The surface this binder covered on its target, a putative restriction endonuclease from Bacteroidota, was a patchwork of loops, short stretches of strand and a few helical residues. A 64-residue minibinder lay across it, using the first and third of its helices.

Target sequence: MAIQAIEITEIETPLEEAMSLNHSRLIYRLSILLSQYDERFDIMPELELELRAGRSKPDLSIFQNLSFNWKEDIIRYTEPPITAIEILSPTQAYDALTGKIWKIYFPSNVHSAWIVMPSIQTIQLFLPNQPVQNFTECVFIDPITDITIDLRALFK

Starting binder: QRDEDYERQMEQLRQVYESMLREAQEYGNEEAVEKFSNFSEDNTLEELIEFIRQFIRFIEEQQQ

Folding the sequences together gives this model.
Amino acid sequence: MAIQAIEITEIETPLEEAMSLNHSRLIYRLSILLSQYDERFDIMPELELELRAGRSKPDLSIFQNLSFNWKEDIIRYTEPPITAIEILSPTQAYDALTGKIWKIYFPSNVHSAWIVMPSIQTIQLFLPNQPVQNFTECVFIDPITDITIDLRALFK
Amino acid sequence: QRDEDYERQMEQLRQVYESMLREAQEYGNEEAVEKFSNFSEDNTLEELIEFIRQFIRFIEEQQQ
């Protein structure tokens, strides 16, 4: 009779899922700056999405007219946000984030996407069928929502 | 491992640069391509950051 050994494997967070110091800071800074838009939009950090083209979890997403039932939660939200926001962490490939935008967000009817790049203090704005727009040392604007962010106030 | 983190960040920014250069080529921005095709593999992280920021500023000034 063979005795089968039981292996106990420590579960580790994959490195690409680790949130760096600057990444974590910027979720907070963005949330503060975006809070001025609470009357028009619902700002949603870390919401798991199941969209037409796939699953994703943007660092922040921007919705309009969400309803919250505190007694009956939703584990993966199925409606696309207006805007998906990704913060580039040192553990992530840039091409992985652009891949999410072109392969998941835009095919699922997300209208705009941002990549926040801390090391170069830049936000890239992605719109369907348009070249990428880069904003640095200026006031960022997303024309889909008319949201503006002073980049000097963001990177603090 | 700090050296590995540094190399990760270098590679990440290289991808950003290559994406920007490719887009400039695709949209026929010959002036930007000529000025910013001279990427050096010997750049430090800080030098690469500044190179990319200069590339961005150049594109922004063209749009004014």

The binder's first helix ran from the target's Leu88–Gln92 loop, past Tyr94, to Pro131 and Val132. Its third helix covered the target's Ser119, Ile120 and the stretch from Asn134 to Glu137. Every structure and outcome here was predicted, and none was measured. Each mutant was made from the best design so far and compared with it.

## Mutant 1: Arg57Gln

Arg57, on the binder's third helix, formed a salt bridge with the target's Glu137. Changing it to glutamine left predicted binding about the same, and arginine stayed. Gln57 had no stable partner, which suggested that this bridge added little in the starting design.

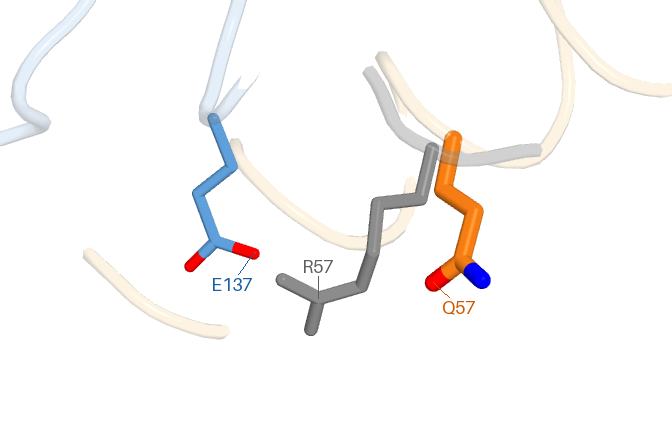
Arg57Gln beside the target's Glu137, with the old side chain in gray, the new one in orange and the target in blue. In every panel, a dashed line is a polar contact in that particular model; only those that persist from model to model count as bonds in the text.

## Mutant 2: Gln12Glu

On the binder's first helix, Gln12 rested against the target's Leu88 and hydrogen-bonded to the backbone of Ser89 and Gln92. The glutamate mutant was predicted to bind far more weakly and could not be placed reliably on the target. Glutamate has nearly the same shape, but it is charged and cannot donate hydrogen bonds, probably a poor match for backbone carbonyls.

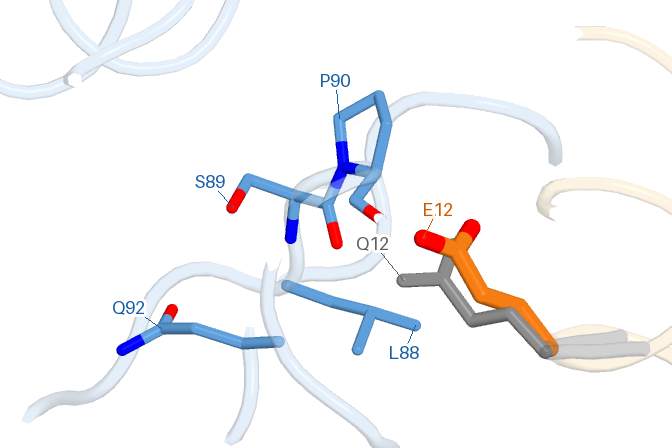
Gln12Glu with the target's Leu88, Ser89, Pro90 and Gln92.

## Mutant 3: Glu23Gln

The binder's Glu23 lay against the target's Pro131 and Val132, with a hydrogen bond to the valine's backbone. Glutamine came out ahead in the prediction and was carried forward. The contacts were unchanged, so the gain may have come from the lower cost of shielding a neutral amide from water beside nonpolar residues.

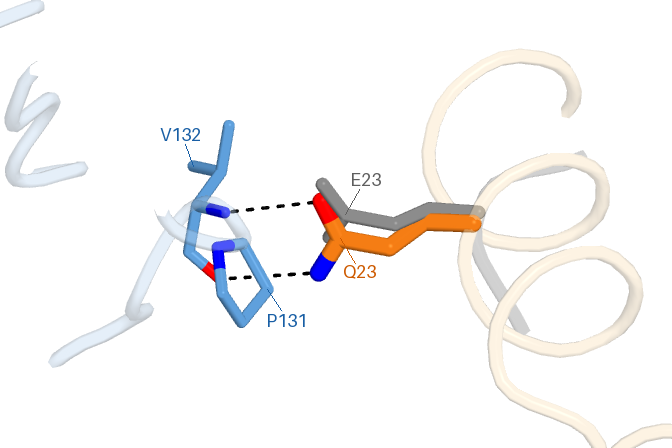
Glu23Gln next to the target's Pro131 and Val132.

## Mutant 4: Arg8His, Gln9Ser, Ile56Leu

In the binder, Arg8 grazed the target's Leu15 and Pro90, Gln9 leaned on Pro90, and Ile56 met Thr122, Asn134 and Thr136. This mutant was a poorer predicted binder. His8 settled against Leu15 and Leu56 kept the same partners, but Ser9 hardly reached Pro90. Uncovering the proline was a plausible cost, though the mutations were not separated.

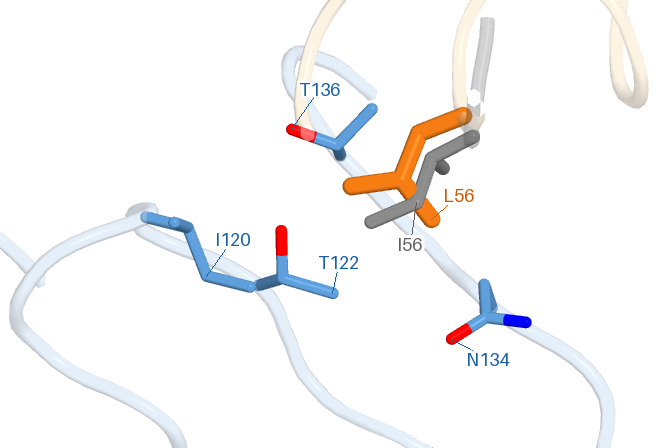
Ile56Leu among the target's Ile120, Thr122, Asn134 and Thr136.

## Mutant 5: Gln12Arg, Leu13Ile, Ser19Lys, Glu60Arg

The binder's Gln12 held the target's Leu88–Gln92 loop, Leu13 brushed Ser119 and Ile120, Ser19 touched Tyr94, and Glu60 bonded to the backbone of Thr136. Replacing all four put the mutant far behind in the prediction. No dependable binding arrangement emerged. A bulky, charged residue at position 12 was one suspect among several.

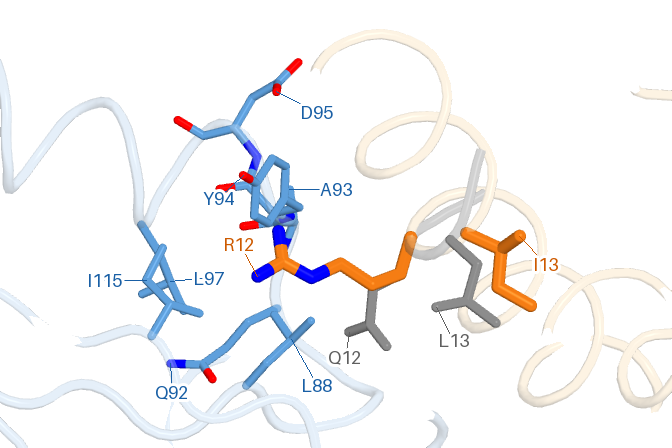
Gln12Arg and Leu13Ile, overlaid on the earlier design's pose, near the target's Leu88, Gln92 and Tyr94.

## Mutant 6: Met20Gln

Met20, on the binder's first helix, had no lasting contact with the target. With glutamine there, the prediction was essentially level, and the mutation was not kept. Gln20 hydrogen-bonded to the target's Asn134, and the binder's Glu60 gained bonds to Phe135 and Thr136, while Arg53 lost its bond to Thr136. The new bonds may only have repaid that loss and the cost of displacing water.

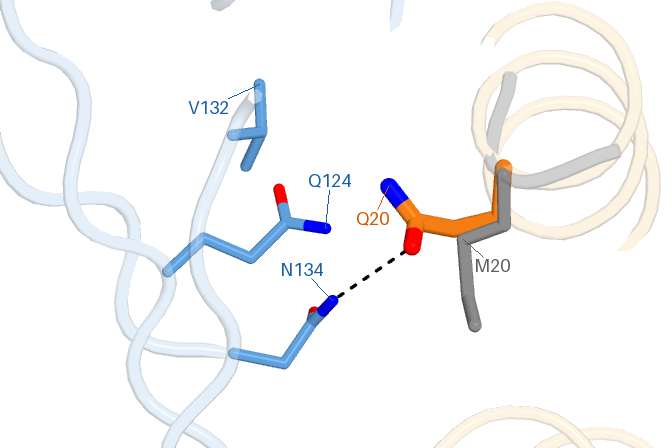
Met20Gln with the target's Gln124, Val132 and Asn134.

## Mutant 7: Gln15Phe, Ile52Val, Glu60Asp

The binder's Gln15 lay against the target's Tyr94 and Asp95 and bonded to their backbone, while Ile52 touched Ile120 and Glu60 bonded to Thr136. The result was a much poorer predicted binder. Phe15 kept only its contact with Tyr94, Val52 scarcely reached Ile120, and Asp60 had no steady partner. Losing backbone hydrogen bonds from both helices probably hurt.

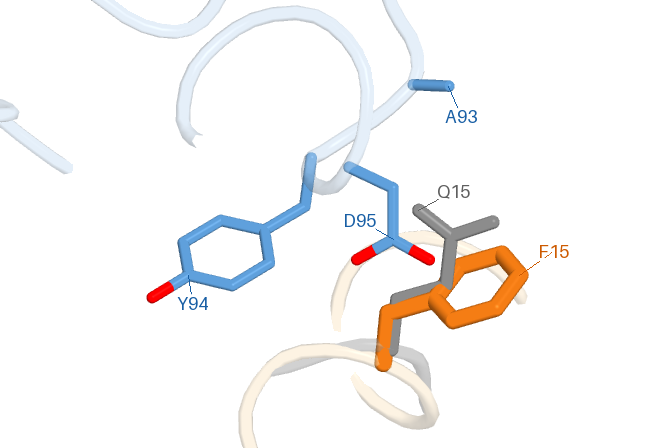
Gln15Phe beside the target's Ala93, Tyr94 and Asp95.

## Mutant 8: Val16Ile, Met20Gln, Ile52Val

Val16 of the binder sat against the target's Tyr94 and Met117, Met20 had no regular partner, and Ile52 touched Ile120. This combination was predicted to bind more tightly and became the best design so far.

Ile16 and Val52 kept those partners, Gln20 bonded to the target's Asn134, and the binder's Glu60 gained contacts along Asn134–Thr136. Since Met20Gln alone had been neutral, fuller nonpolar packing by Ile16 may have helped, or the mutations may have worked together.

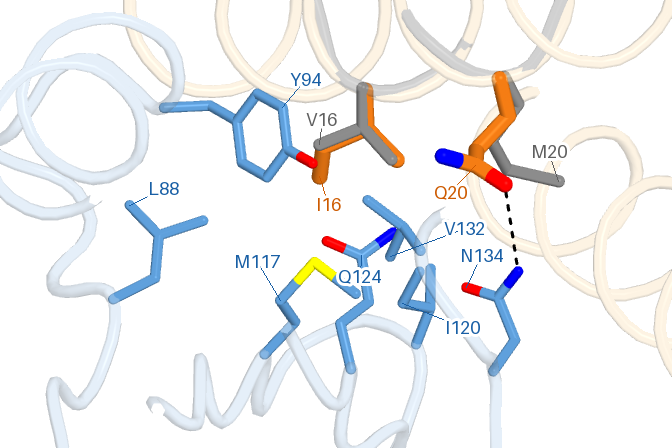
Val16Ile and Met20Gln with target residues including Tyr94, Met117 and Asn134.

## Mutant 9: Lys35Arg, Ile49Glu, Ile56Leu

Lys35, on the binder's second helix, made no steady contact, whereas Ile49 touched the target's Ser119, and Ile56 its Asn134 and Thr136. Predicted binding hardly moved, so the mutant was set aside. Glu49 now met Ile120, Leu56 kept Asn134, and Arg35 remained unengaged. The binder's Arg57 gained contact with Thr136 as other packing slipped, perhaps an even trade.

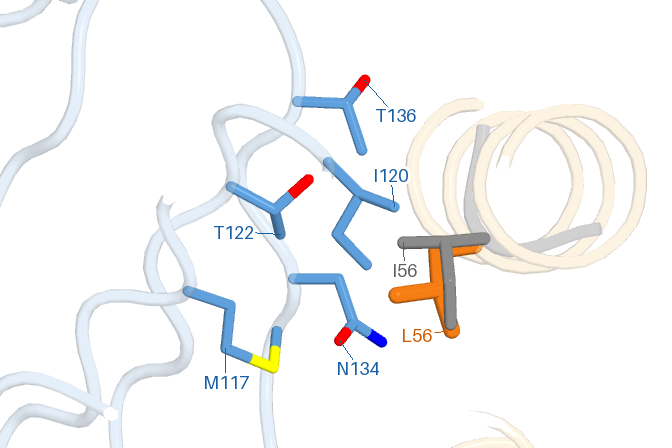
Ile56Leu near the target's Ile120, Asn134 and Thr136.

## Mutant 10: Ile49Glu

Here the binder's Ile49, which rested on the target's Ser119, was changed alone. The mutant came out behind in the prediction. Glu49 only skimmed Ser119 and Ile120, and the binder's Val52 lost hold of Ile120. A charge probably suited this partly nonpolar spot less well, although the accompanying mutations in mutant 9 had apparently offset the cost.

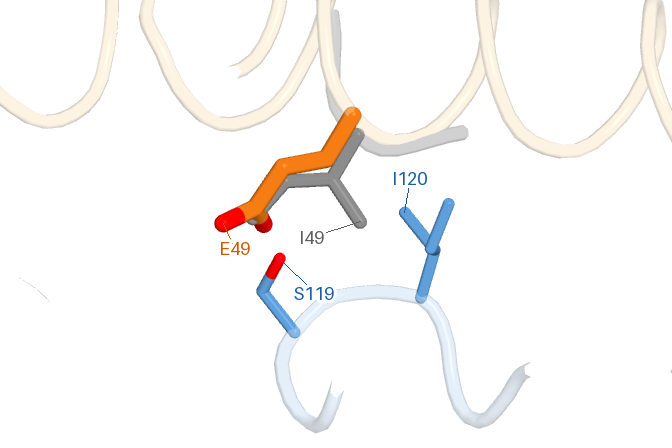
Ile49Glu beside the target's Ser119 and Ile120.

## Mutant 11: Ile16Val, Ser19Ile, Tyr27Phe

Along the binder's first helix, Ile16 touched the target's Tyr94 and Met117, Ser19 touched Tyr94, and Tyr27 lay on Pro131. Together, the replacements were predicted to bind much more weakly. All three kept their partners, and only the packing of the binder's Glu60 against Thr136 disappeared. The contacts did not explain so large a drop.

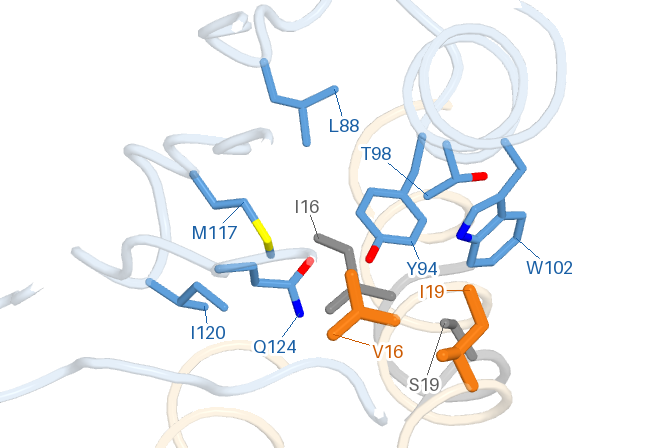
Ile16Val and Ser19Ile among target residues including Tyr94, Trp102 and Met117.

## Mutant 12: Gln9Asn, Ser19Gly, Arg53Leu, Arg57Lys

The binder's Gln9 and Ser19 touched the target's Pro90 and Tyr94, respectively. Arg53 lay against Ile120 and bonded to its backbone, and Arg57 paired with Glu137. In the prediction, this mutant fell far behind. Lys57 preserved the salt bridge, but the other three positions lost most or all of their contact. Neighboring third-helix residues loosened too, so the damage was probably cumulative.

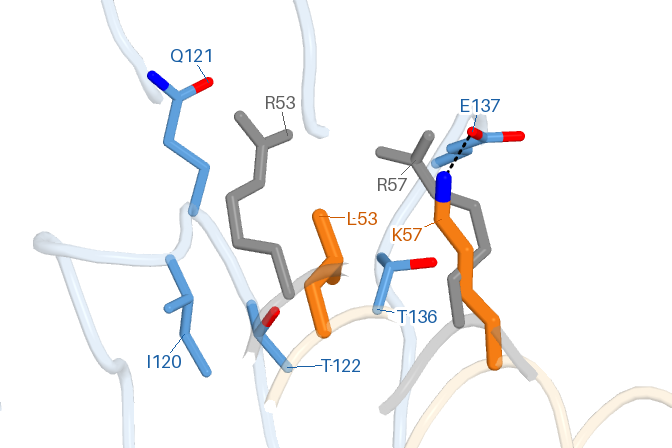
Arg53Leu and Arg57Lys with the target's Ile120, Thr136 and Glu137.

## Mutant 13: Gln12Met

By now the binder's Gln12 touched the target's Leu88 and Pro90 and bonded to the backbone of Ser89, Pro90 and Gln92. Methionine made a far poorer predicted binder. It rested against Leu88 and Ser89 without those bonds, and the binder's Gln15 lost much of its grip. As with glutamate, the likely problem was the missing hydrogen-bond donor.

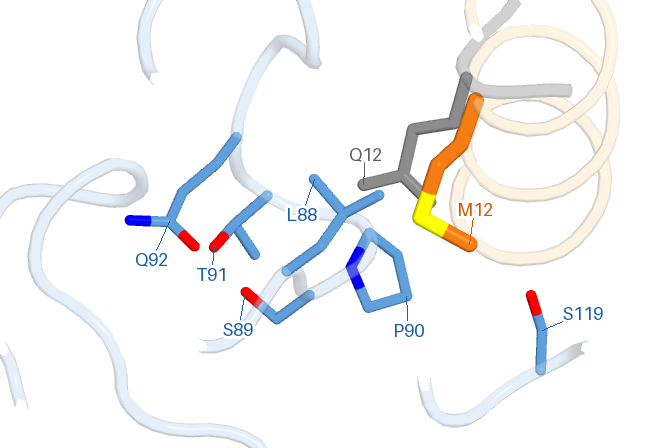
Gln12Met against the target's loop from Leu88 to Gln92.

## Mutant 14: Asp5Leu, Gln9Met, Tyr17Trp, Ile56Leu

Neither Asp5 nor Tyr17 of the binder engaged the target steadily. Gln9 touched the target's Pro90, and Ile56 its Asn134 and Thr136. The mutant was a better predicted binder, and all four mutations were kept.

Leu5 and Met9 both lay on Pro90, while the binder's Arg8 gained a salt bridge to Glu16 and a bond to the backbone of Thr91. Trp17 remained unengaged, and Leu56 held only Asn134. Nonpolar cover for the proline ring was a plausible benefit, though no mutation was isolated.

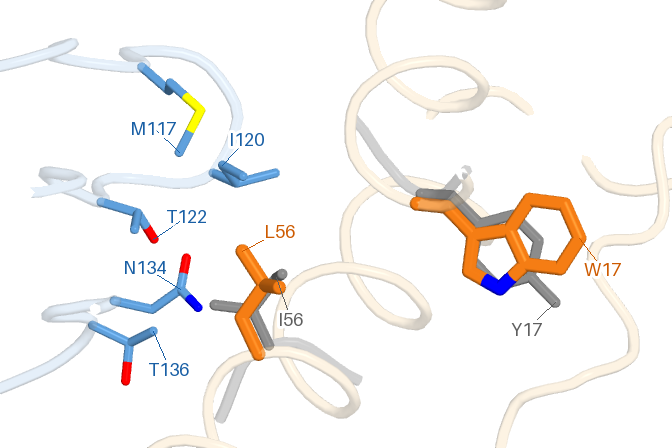
Ile56Leu and Tyr17Trp with target residues including Met117, Ile120 and Asn134.

## Mutant 15: Gln12His, Tyr27Leu, Leu56Ala, Glu60Asp

The binder's Gln12 gripped the target's Leu88–Gln92 loop, Tyr27 touched Pro131, Leu56 touched Asn134, and Glu60 spanned Asn134 to Thr136. This mutant was predicted to bind far more weakly. His12 kept the backbone bonds, and Leu27 and Ala56 kept their partners. However, Asp60 reached only Asn134, and the binder's Arg8 let go of Glu16 and Thr91. Shortening position 60 may have contributed, as in mutant 7.

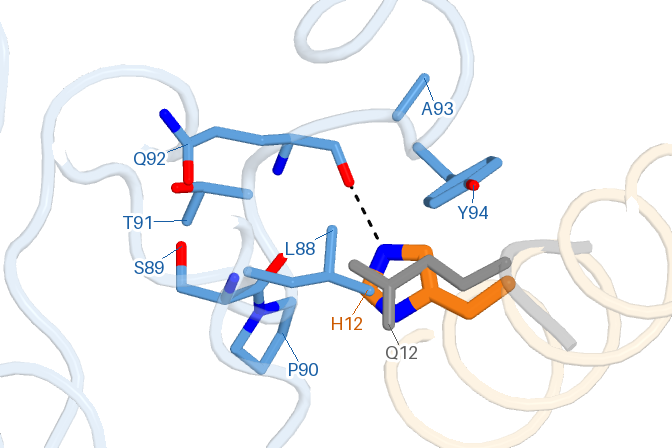
Gln12His alongside the target's residues Leu88 to Tyr94.

## Mutant 16: Gln23Val, Tyr27Trp, Glu60Leu

Gln23 and Tyr27 of the binder both touched the target's Pro131, with Gln23 also bonding to Val132, while Glu60 bonded to Thr136. The prediction placed this mutant far behind. Trp27 stayed on Pro131, but Val23 and Leu60 made only glancing contact. Neither side chain can form hydrogen bonds, which probably loosened this end of the interface.

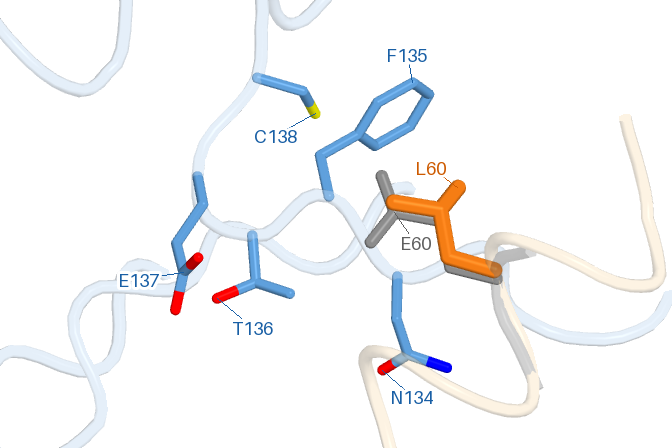
Glu60Leu beside the target's residues Asn134 to Cys138.

## The resulting design

Mutant 14 was the best overall and was predicted to bind far more tightly than the starting design. It carried Asp5Leu, Gln9Met, Val16Ile, Tyr17Trp, Met20Gln, Glu23Gln, Ile52Val and Ile56Leu.

Final binder: QRDELYERMMEQLRQIWESQLRQAQEYGNEEAVEKFSNFSEDNTLEELIEFVRQFLRFIEEQQQ

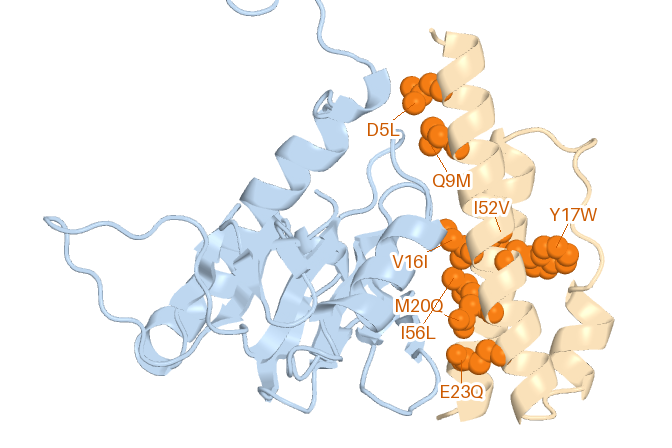
The final complex, with the target in pale blue, the binder in pale orange and side chains that differ from the start as orange spheres.

## What this target wants

The predictions favored polar side chains that reached the target's exposed backbone. The clearest cases were binder position 12, where glutamine bonded to the target's Ser89 and Gln92, and position 23, where glutamine beat glutamate beside Val132. Evidence from combined mutations also supported the binder's Gln15, Arg53 and Glu60, which held the target's backbone at Tyr94–Asp95, Ile120 and Thr136, respectively.

Around these anchors, the favored designs placed nonpolar binder residues on the target: Leu5 and Met9 on Pro90, Ile16 on Tyr94 and Met117, and Ile49 beside Ile120. They also kept a small serine at position 19 against Tyr94, and tyrosine at 27 against Pro131. The salt bridge from position 57 seemed dispensable when tested alone.

The predictions argued against a charged or purely nonpolar residue at binder position 12, and against introducing glutamate alone at 49. Less directly, they discouraged shortening Glu60 or trading any backbone-bonding side chain for a hydrophobic one.